Engineer: A leucine juts from a helix of our target, the phosphocarrier protein HPr, and a nanobody is modelled around it.

The target sequence is: MIETTVTIREKVGLHARPAADLVQLAAKLPCRITVEAGGKKADAKSILQVMALGIKFGQDLTVRADGEGEAAALEQIVALLGAEQ

The starting nanobody is: QVQLVESGGGSVQAGGSLRLSCAASGSTISDYIMAWFRQAPGKGREGVAVIATEINYADAVKGRFTISQDNAKNTLYLQMNSLKPEDTAMYYCAAEKIIYDDGSGYSRSTTPYWGQGTQVTVSS

The predicted pose of the binder on its target:
Amino acid sequence: MIETTVTIREKVGLHARPAADLVQLAAKLPCRITVEAGGKKADAKSILQVMALGIKFGQDLTVRADGEGEAAALEQIVALLGAEQ
Amino acid sequence: QVQLVESGGGSVQAGGSLRLSCAASGSTISDYIMAWFRQAPGKGREGVAVIATEINYADAVKGRFTISQDNAKNTLYLQMNSLKPEDTAMYYCAAEKIIYDDGSGYSRSTTPYWGQGTQVTVSS
């Protein structure tokens, strides 16, 4: 299991479309992806859980990857979350 | 596959309480991630509360709203106390199931099922 923290740069936060993009990527990865902010955890493969985090622009999100290919998975998730819209 | 019907919305003065119900049919909700979302006029749909491995609440409603479900009645609830004008919105019930490939580690979620919504209006 490895983890890192990403500051959300998407101006609308982690809502609707940015949340859908995260979930679509996570669903293709061979390991468990968990995200956490403000003491709330979500399975990154679940759109309802990710949207319910309510993460806003400028907030930190901790990303955890656990399993086969976790390093490559974490790198892909971080690249997605760090991209500005 | 699952159909969701919300009820219990209405108009109430600030400080009041309402209890929303989401009756499910077609499938048992015990197999689903269940959530309440809301959408105020001119704003995006935002999460209110979700039941998954953990129960999470939006910061704006924590301590005032309680999500629960009764699997025997196949119904999801949202108890809303100490209502504020900013809680005014259309409230939606949502359901999602994650499907895992056997032995592969790959997974996908189903497209979420949504109810038609129930209006909550809180006047000052």
């Amino acid at each position: 299991m490895i983890e890192t923290t990403v500051t959300i740069r998407e101006k609308v936060g982690l809502h609707a479309r940015p949340a859908a993009d995260l979930v679509q990527l996570a669903a293709k990865l061979p390991c468990r992806i968990t995200v956490e902010a403000g003491g709330k955890k979500a399975d990154a493969k679940s759109i309802l859980q990710v949207m319910a985090l309510g993460i806003k622009f400028g907030q930190d999100l901790t990303v955890r990857a656990d399993g086969e290919g976790e390093a490559a998975a974490l790198e892909q998730i971080v690249a997605l979350l760090g991209a500005e819209q | 596959q699952v159909q969701l019907v919300e009820s219990g919305g209405g108009s109430v003065q600030a400080g009041g309480s309402l209890r929303l119900s989401c009756a499910a049919s077609g499938s048992t909700i015990s197999d689903y991630i269940m959530a309440w979302f809301r959408q105020a006029p001119g704003k995006g749909r935002e999460g209110v509360a979700v039941i998954a491995t953990e129960i999470n609440y939006a910061d704006a409603v924590k301590g005032r709203f309680t999500i629960s479900q009764d699997n025997a009645k196949n119904t999801l609830y949202l108890q809303m106390n100490s209502l504020k004008p900013e809680d005014t919105a259309m409230y939606y019930c949502a359901a999602e199931k994650i499907i895992y490939d056997d032995g592969s580690g790959y997974s996908r979620s189903t497209t979420p099922y949504w109810g038609q919504g129930t209006q909550v209006t809180v006047s000052s």

How do they meet?

Analyst: All the structures and binding effects here are computed predictions, not measurements. Numbering runs sequentially along each chain, with no antibody scheme. That leucine, HPr's Leu48, sits among the binder's Phe37, Ala94, Glu96, Pro112 and Trp114. The binder's CDR2 loop meets target Lys40 and Lys41, while CDR3 reaches across to target Lys28 through Pro30.

Engineer: Would changing the binder's valine 50 to glutamate and tyrosine 100 to glycine be expected to raise or lower binding?

Analyst: The prediction is a sharp drop, with no reliable pose left. Val50 in CDR2 rests against target Ala52, and Tyr100 in CDR3 grazes target Asp43. A charge beside a methyl group may be costly, and glycine may loosen the loop.

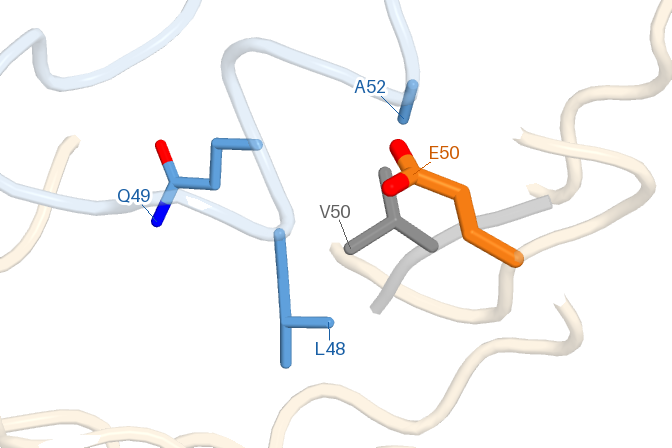
Valine 50 to glutamate near target Leu48, Gln49 and Ala52, with the old side chain gray, the new one orange and target residues blue. These views use one predicted model apiece and draw its polar contacts as dashes; only those that persist from model to model count as bonds in the text.

Engineer: Before I order alanine 58 to serine with serine 107 to proline, is that expected to hurt binding?

Analyst: No, it is predicted to be essentially neutral. Either residue at CDR2 position 58 only brushes target Lys40. In CDR3, proline trades a hydrogen bond to target Lys45 for light contact with it and Ala27, suggesting that bond is dispensable. The starting design stays.

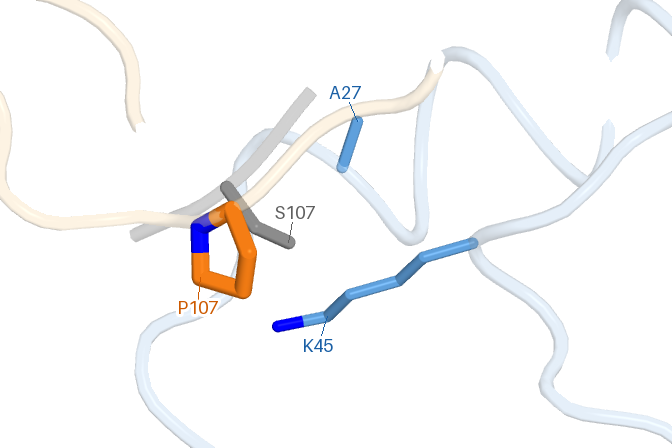
Serine 107 to proline, with target Ala27 and Lys45.

Engineer: Is the variant with aspartate 59 to glutamate and serine 107 to tryptophan predicted to hold on more tightly?

Analyst: Seemingly not; its predicted grip loosens, and its placement is uncertain. Asp59 in CDR2 forms a salt bridge with target Lys40. A longer acid may misalign that pair, or tryptophan may be too bulky where serine bonds to target Lys45.

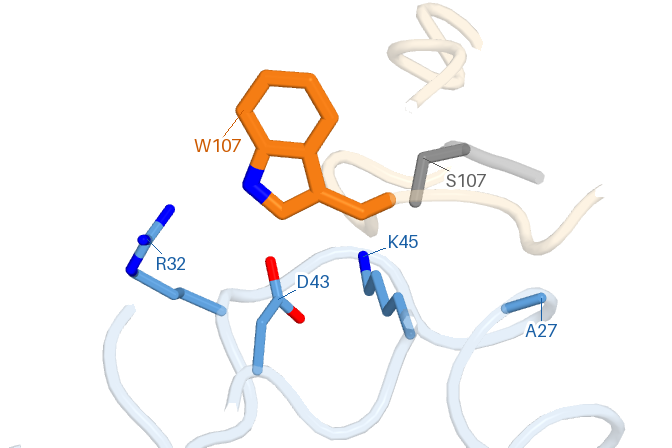
Serine 107 to tryptophan, overlaid on the earlier pose, with target Ala27, Arg32, Asp43 and Lys45.

Engineer: Assess whether threonine 53 to leucine with tyrosine 106 to methionine damages modelled binding.

Analyst: It doesn't; predicted binding improves, and both edits carry forward. Thr53 in CDR2 has no steady partner, whereas leucine skims target Arg32, Ala42, Asp43 and Gln49. In CDR3, tyrosine's packing against target Lys28, Leu29 and Pro30 gives way to methionine's faint contact with Ala27 and Lys28. Such light contacts don't readily explain the gain.

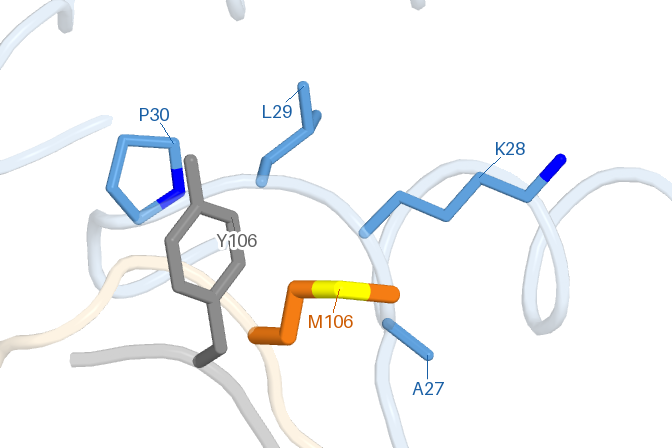
Tyrosine 106 to methionine, with target Ala27 through Pro30.

Engineer: What is the expected outcome of glycine 105 to tryptophan with methionine 106 to leucine?

Analyst: Likely improved, making this the best design so far. Gly105 only grazes target Leu29 and Pro30; tryptophan lies against target Cys31 and Arg32, and its backbone hydrogen-bonds to Lys45. Leu106 restores packing on target Lys28 through Pro30. CDR3 plausibly buries more surface, though either edit could be responsible.

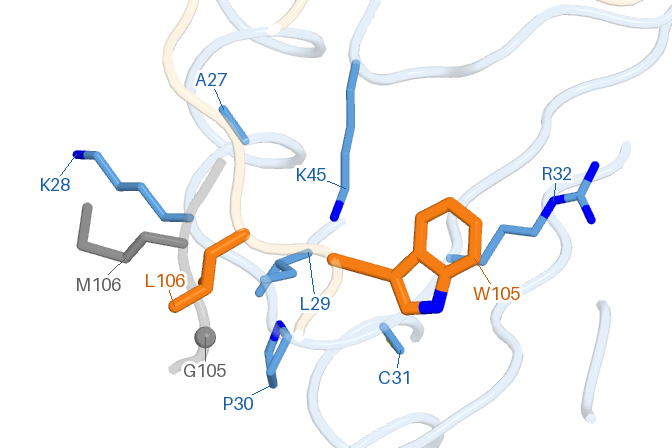
Glycine 105 to tryptophan and methionine 106 to leucine, with target Ala27 through Arg32 and Lys45.

Engineer: Would leucine 53 to aspartate with aspartate 59 to isoleucine be expected to strengthen or weaken binding?

Analyst: Weaken it greatly, the prediction says, and the pose changes. Position 53 moves from target Lys41 to Lys40, while position 59 loses its Lys40 salt bridge and lands on target Val12. Relocating the acid may draw the binder out of register.

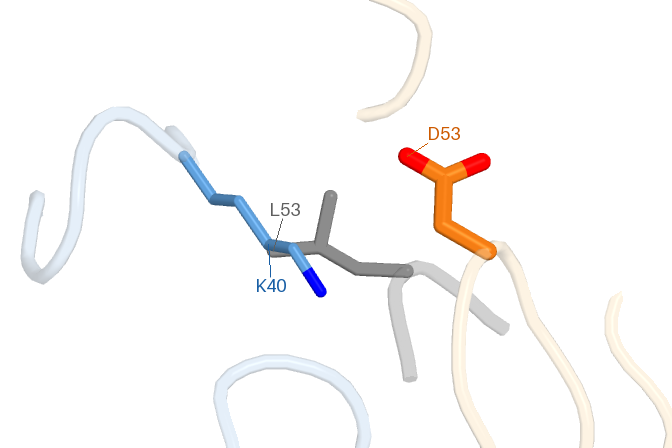
Leucine 53 to aspartate near target Lys40, with the old binder overlaid on the new pose.

Engineer: Before I order alanine 52 to glycine with leucine 106 to lysine, does computed binding suffer?

Analyst: No, it is predicted to improve, and both edits stay. Glycine largely gives up alanine's packing against target Gln49, but the neighbouring binder Leu53 gains a backbone hydrogen bond to that glutamine. Removing the methyl may let CDR2 settle. Lys106 keeps target Lys28 and Pro30 but loses Leu29, and binder Glu96 stops packing against target Ile47. Neither edit can take sole credit.

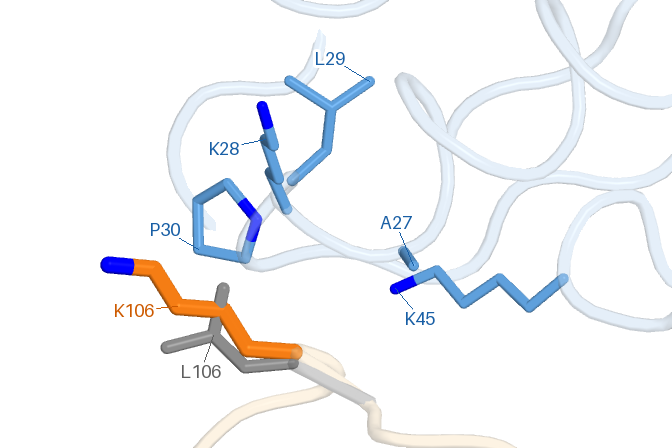
Leucine 106 to lysine, with target Ala27 through Pro30 and Lys45.

Engineer: Is leucine 53 to isoleucine with proline 112 to tyrosine expected to tighten the hold?

Analyst: Seemingly not; the modelled hold weakens. Isoleucine preserves leucine's contacts with target Lys41, Ala42 and Gln49. Pro112 in CDR3 covers target Ile47 and Leu48, whereas tyrosine finds no lasting contact. That loss is the likelier cause, despite new packing of binder Val50 on target Gln49 and binder Ser107 on target Ala27.

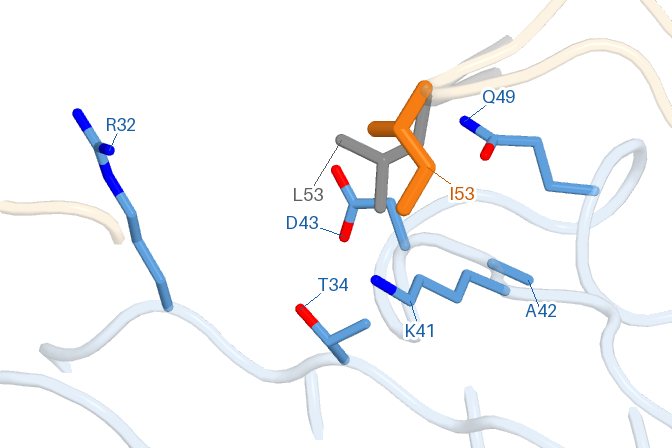
Leucine 53 to isoleucine, with target Lys41, Ala42, Asp43 and Gln49.

Engineer: Assess whether asparagine 56 to tryptophan with proline 112 to threonine harms computed binding.

Analyst: It does; predicted binding suffers badly, and no dependable pose emerges. Asn56 in CDR2 lies against target Lys40 and hydrogen-bonds to the backbone of Lys41. A large ring probably cannot reproduce that fit, and polar threonine may suit target Ile47 and Leu48 less than proline does.

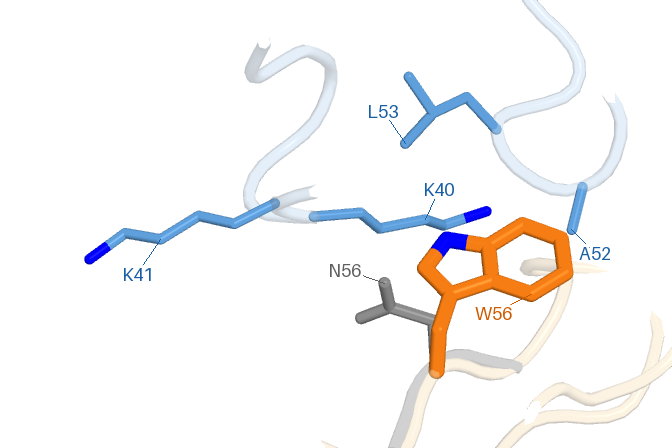
Asparagine 56 to tryptophan, overlaid on the earlier pose, with target Lys40, Lys41, Ala52 and Leu53.

Engineer: What do you expect from glutamate 96 to tyrosine with tyrosine 100 to lysine?

Analyst: Predicted binding is much weaker than in the best design so far, with no settled pose. Glu96 in CDR3 hydrogen-bonds to target Ser46 and the backbone of Ile47 and Leu48. A carboxylate suits the exposed amides at the start of a helix, a role tyrosine would struggle to fill. Binder Tyr100, which by now hydrogen-bonds to target Asp43, is also lost.

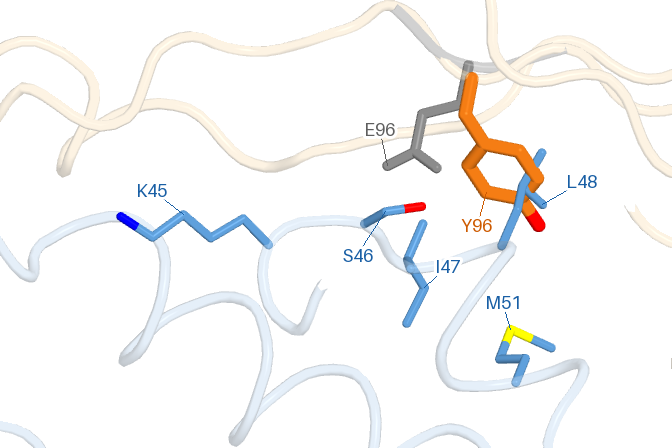
Glutamate 96 to tyrosine, overlaid on the earlier pose, with target Lys45 through Leu48 and Met51.

Engineer: Would lysine 106 to tyrosine with serine 107 to methionine be predicted to raise or lower binding?

Analyst: A steep fall is expected, and the pose is left unresolved. Lys106 leans on target Lys28 and Pro30, and Ser107 now shares a backbone-to-backbone hydrogen bond with target Ala27. Tyrosine fits at 106 in the starting design, so the trouble may be methionine's size, or crowding beside the binder's newer Trp105.

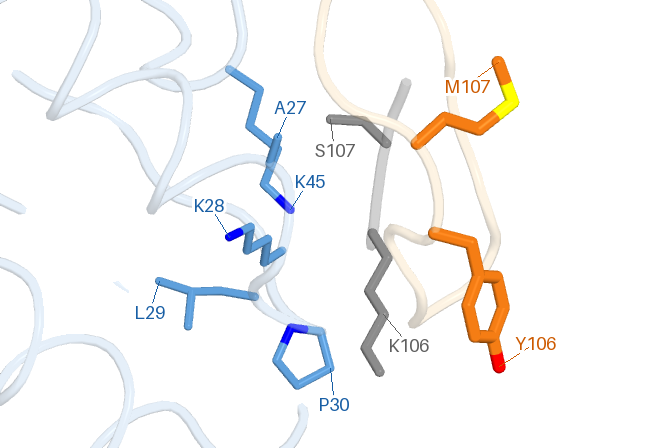
Lysine 106 to tyrosine and serine 107 to methionine, overlaid on the earlier pose, with target Ala27 through Pro30 and Lys45.

Engineer: Before glycine 52 to serine with serine 107 to leucine goes on the order sheet, is it expected to hurt?

Analyst: Yes, predicted binding suffers greatly. Ser52 hydrogen-bonds to target Gln49, Leu107 keeps the bond to target Ala27 and adds packing, and binder Tyr100 meets target Lys45. But the binder loses Leu53's bond to target Gln49, Lys106's contact with target Lys28 and Pro112's with target Leu48. Added bulk may lever the loops away from better contacts.

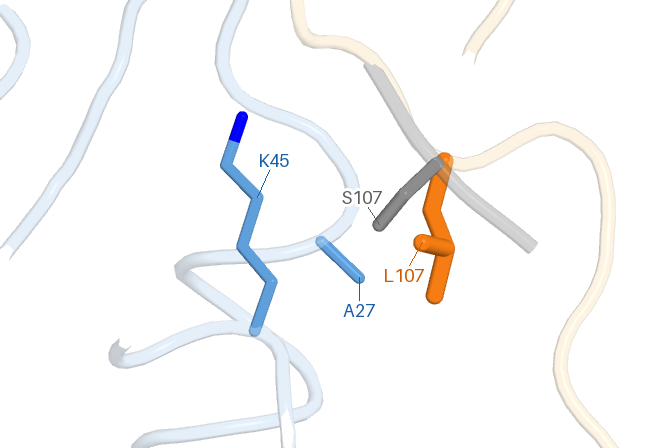
Serine 107 to leucine, with target Ala27 and Lys45.

Engineer: Is the variant with aspartate 59 to asparagine and serine 104 to methionine predicted to grip more tightly?

Analyst: Seemingly not; its computed grip is far looser. Asparagine resembles aspartate without the charge, and the salt bridge to target Lys40 fades to a glancing touch. Neither residue at CDR3 position 104 has a steady partner, which points toward the lost charge. However, CDR3 also sheds contacts with target Ser46, Asp43 and Cys31, so methionine may act indirectly.

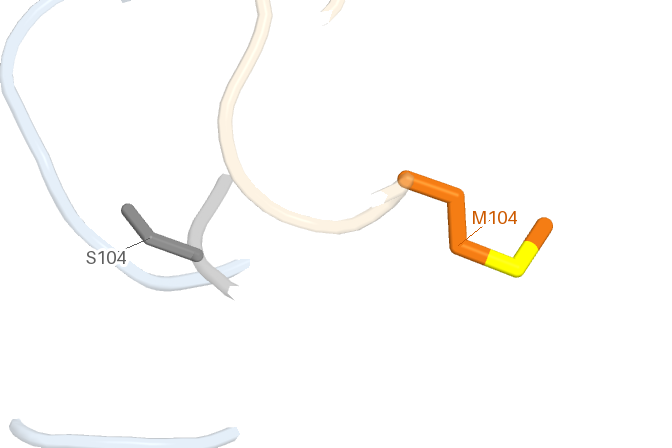
Serine 104 to methionine, with the old binder overlaid on the new pose and no target residue near enough to draw.

Engineer: Assess whether alanine 35 to methionine with alanine 94 to asparagine damages modelled binding.

Analyst: It does, severely, in the prediction, and no convincing pose remains. Ala35 in CDR1 brushes target Leu48, and Ala94 in CDR3 sits against it. Larger side chains probably take up the leucine's space, and asparagine adds polarity to a greasy pocket.

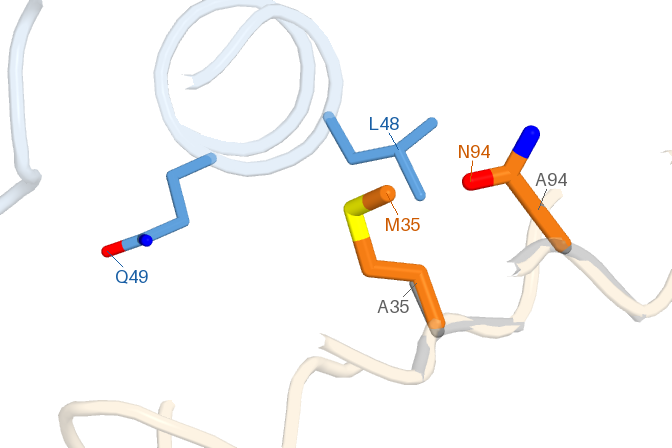
Alanine 35 to methionine and alanine 94 to asparagine, overlaid on the earlier pose, with target Leu48 and Gln49.

Engineer: Give the expected outcome of glutamate 96 to leucine with serine 104 to phenylalanine.

Analyst: Likely heavily impaired, without a trustworthy pose. Leucine's side chain cannot make glutamate's hydrogen bonds to target Ser46, Ile47 and Leu48. Since binder Ser104 has no stable contact to lose, the missing carboxylate is the simpler explanation.

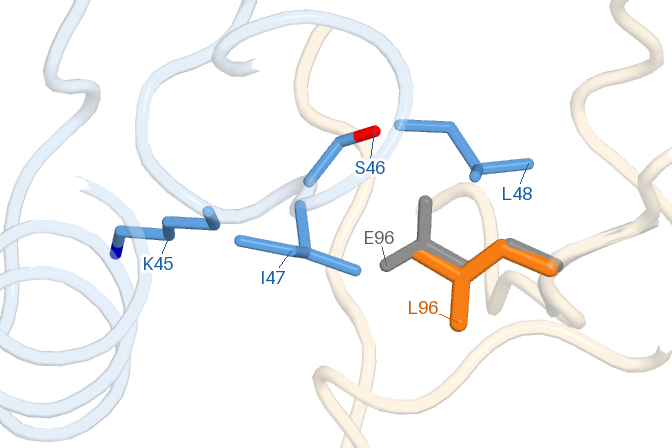
Glutamate 96 to leucine, overlaid on the earlier pose, with target Lys45 through Leu48.

Engineer: Would leucine 53 to valine with tryptophan 105 to lysine move predicted binding up or down?

Analyst: Down, most likely. Valine keeps leucine's contacts and adds target Asp43. Lys105 retains target Cys31 and the backbone bond to Lys45 but loses Arg32, which may favor an aromatic face over another positive charge. Valine could contribute too, since both variants with isoleucine or valine at 53 fall behind.

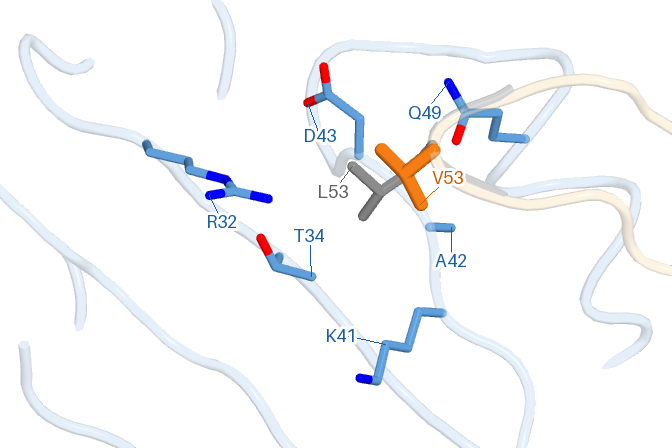
Leucine 53 to valine, with target Lys41, Ala42, Asp43 and Gln49.

Engineer: Before I order tyrosine 57 to glutamate with aspartate 59 to tyrosine, is that expected to cost binding?

Analyst: Yes, a large loss is predicted, and the binder cannot be placed reliably. Both original CDR2 residues hold target Lys40, Tyr57 through its backbone and Asp59 through its charge. An acid at 57 apparently cannot stand in for the one removed from 59.

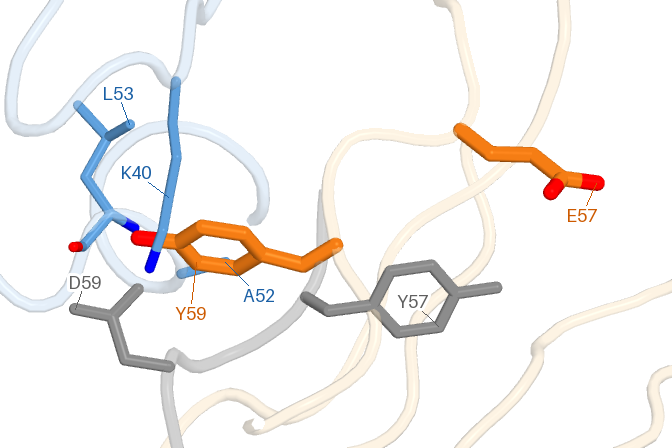
Tyrosine 57 to glutamate and aspartate 59 to tyrosine, overlaid on the earlier pose, with target Lys40, Ala52 and Leu53.

Engineer: Is tyrosine 57 to aspartate with tyrosine 100 to aspartate expected to hold HPr more firmly?

Analyst: Seemingly not; the predicted hold is much weaker and the pose unclear. Aspartate at 100 may repel target Asp43, where tyrosine offers a hydrogen bond. Tyr57 bonds to target Lys40 through its backbone, so the contacts don't show what losing that ring costs.

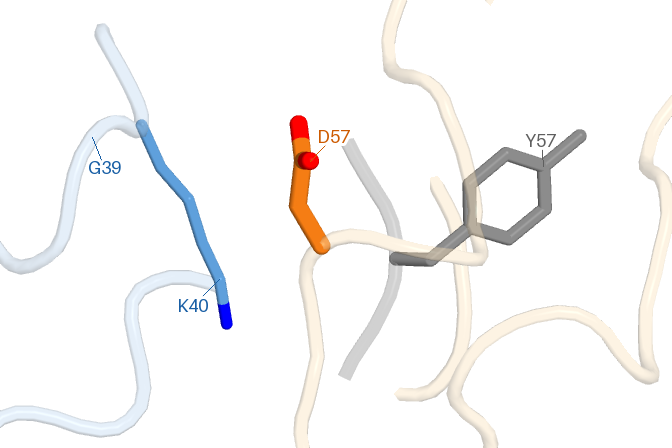
Tyrosine 57 to aspartate, overlaid on the earlier pose, with target Gly39 and Lys40.

Engineer: Which design comes out best overall?

Analyst: The one combining alanine 52 to glycine, threonine 53 to leucine, glycine 105 to tryptophan and tyrosine 106 to lysine. It is predicted to be far better than the start, with a confidently modelled interface.

Its sequence is: QVQLVESGGGSVQAGGSLRLSCAASGSTISDYIMAWFRQAPGKGREGVAVIGLEINYADAVKGRFTISQDNAKNTLYLQMNSLKPEDTAMYYCAAEKIIYDDGSWKSRSTTPYWGQGTQVTVSS

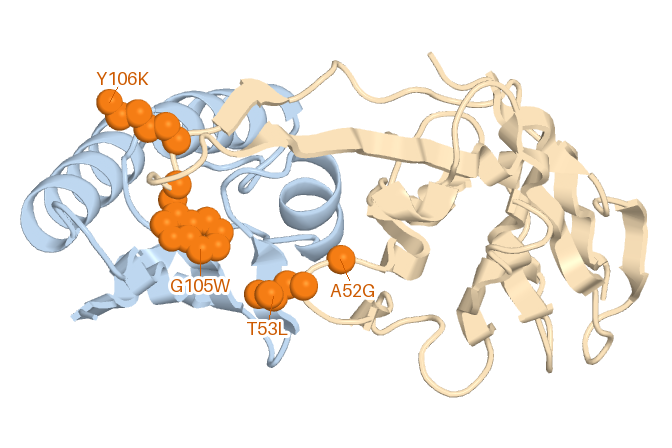
The whole final complex, with the target pale blue, the binder pale orange and side chains that differ from the start as orange spheres.

Engineer: So what does this target want from a binder?

Analyst: The edits come in pairs, so individual preferences are inferences. The predictions favor a nonpolar pocket for target Leu48, lined by binder Phe37, Ala94, Pro112 and Trp114, with Ala35 kept small. They favor two acidic anchors: Glu96 at the helix beginning after target Ser46, and Asp59 against target Lys40, supported by hydrogen bonds from binder Asn56 and Tyr57.

Around that core, they favor Gly52 and Leu53 beside target Gln49, Tyr100 facing target Asp43, an aromatic ring at 105 against target Cys31 and Arg32, and a long side chain such as lysine at 106 along target Lys28 and Pro30. They argue against replacing either acid, crowding the leucine pocket, putting charge at binder position 50, or adding bulk at 52, 56 or 107, even when that bulk makes new contacts.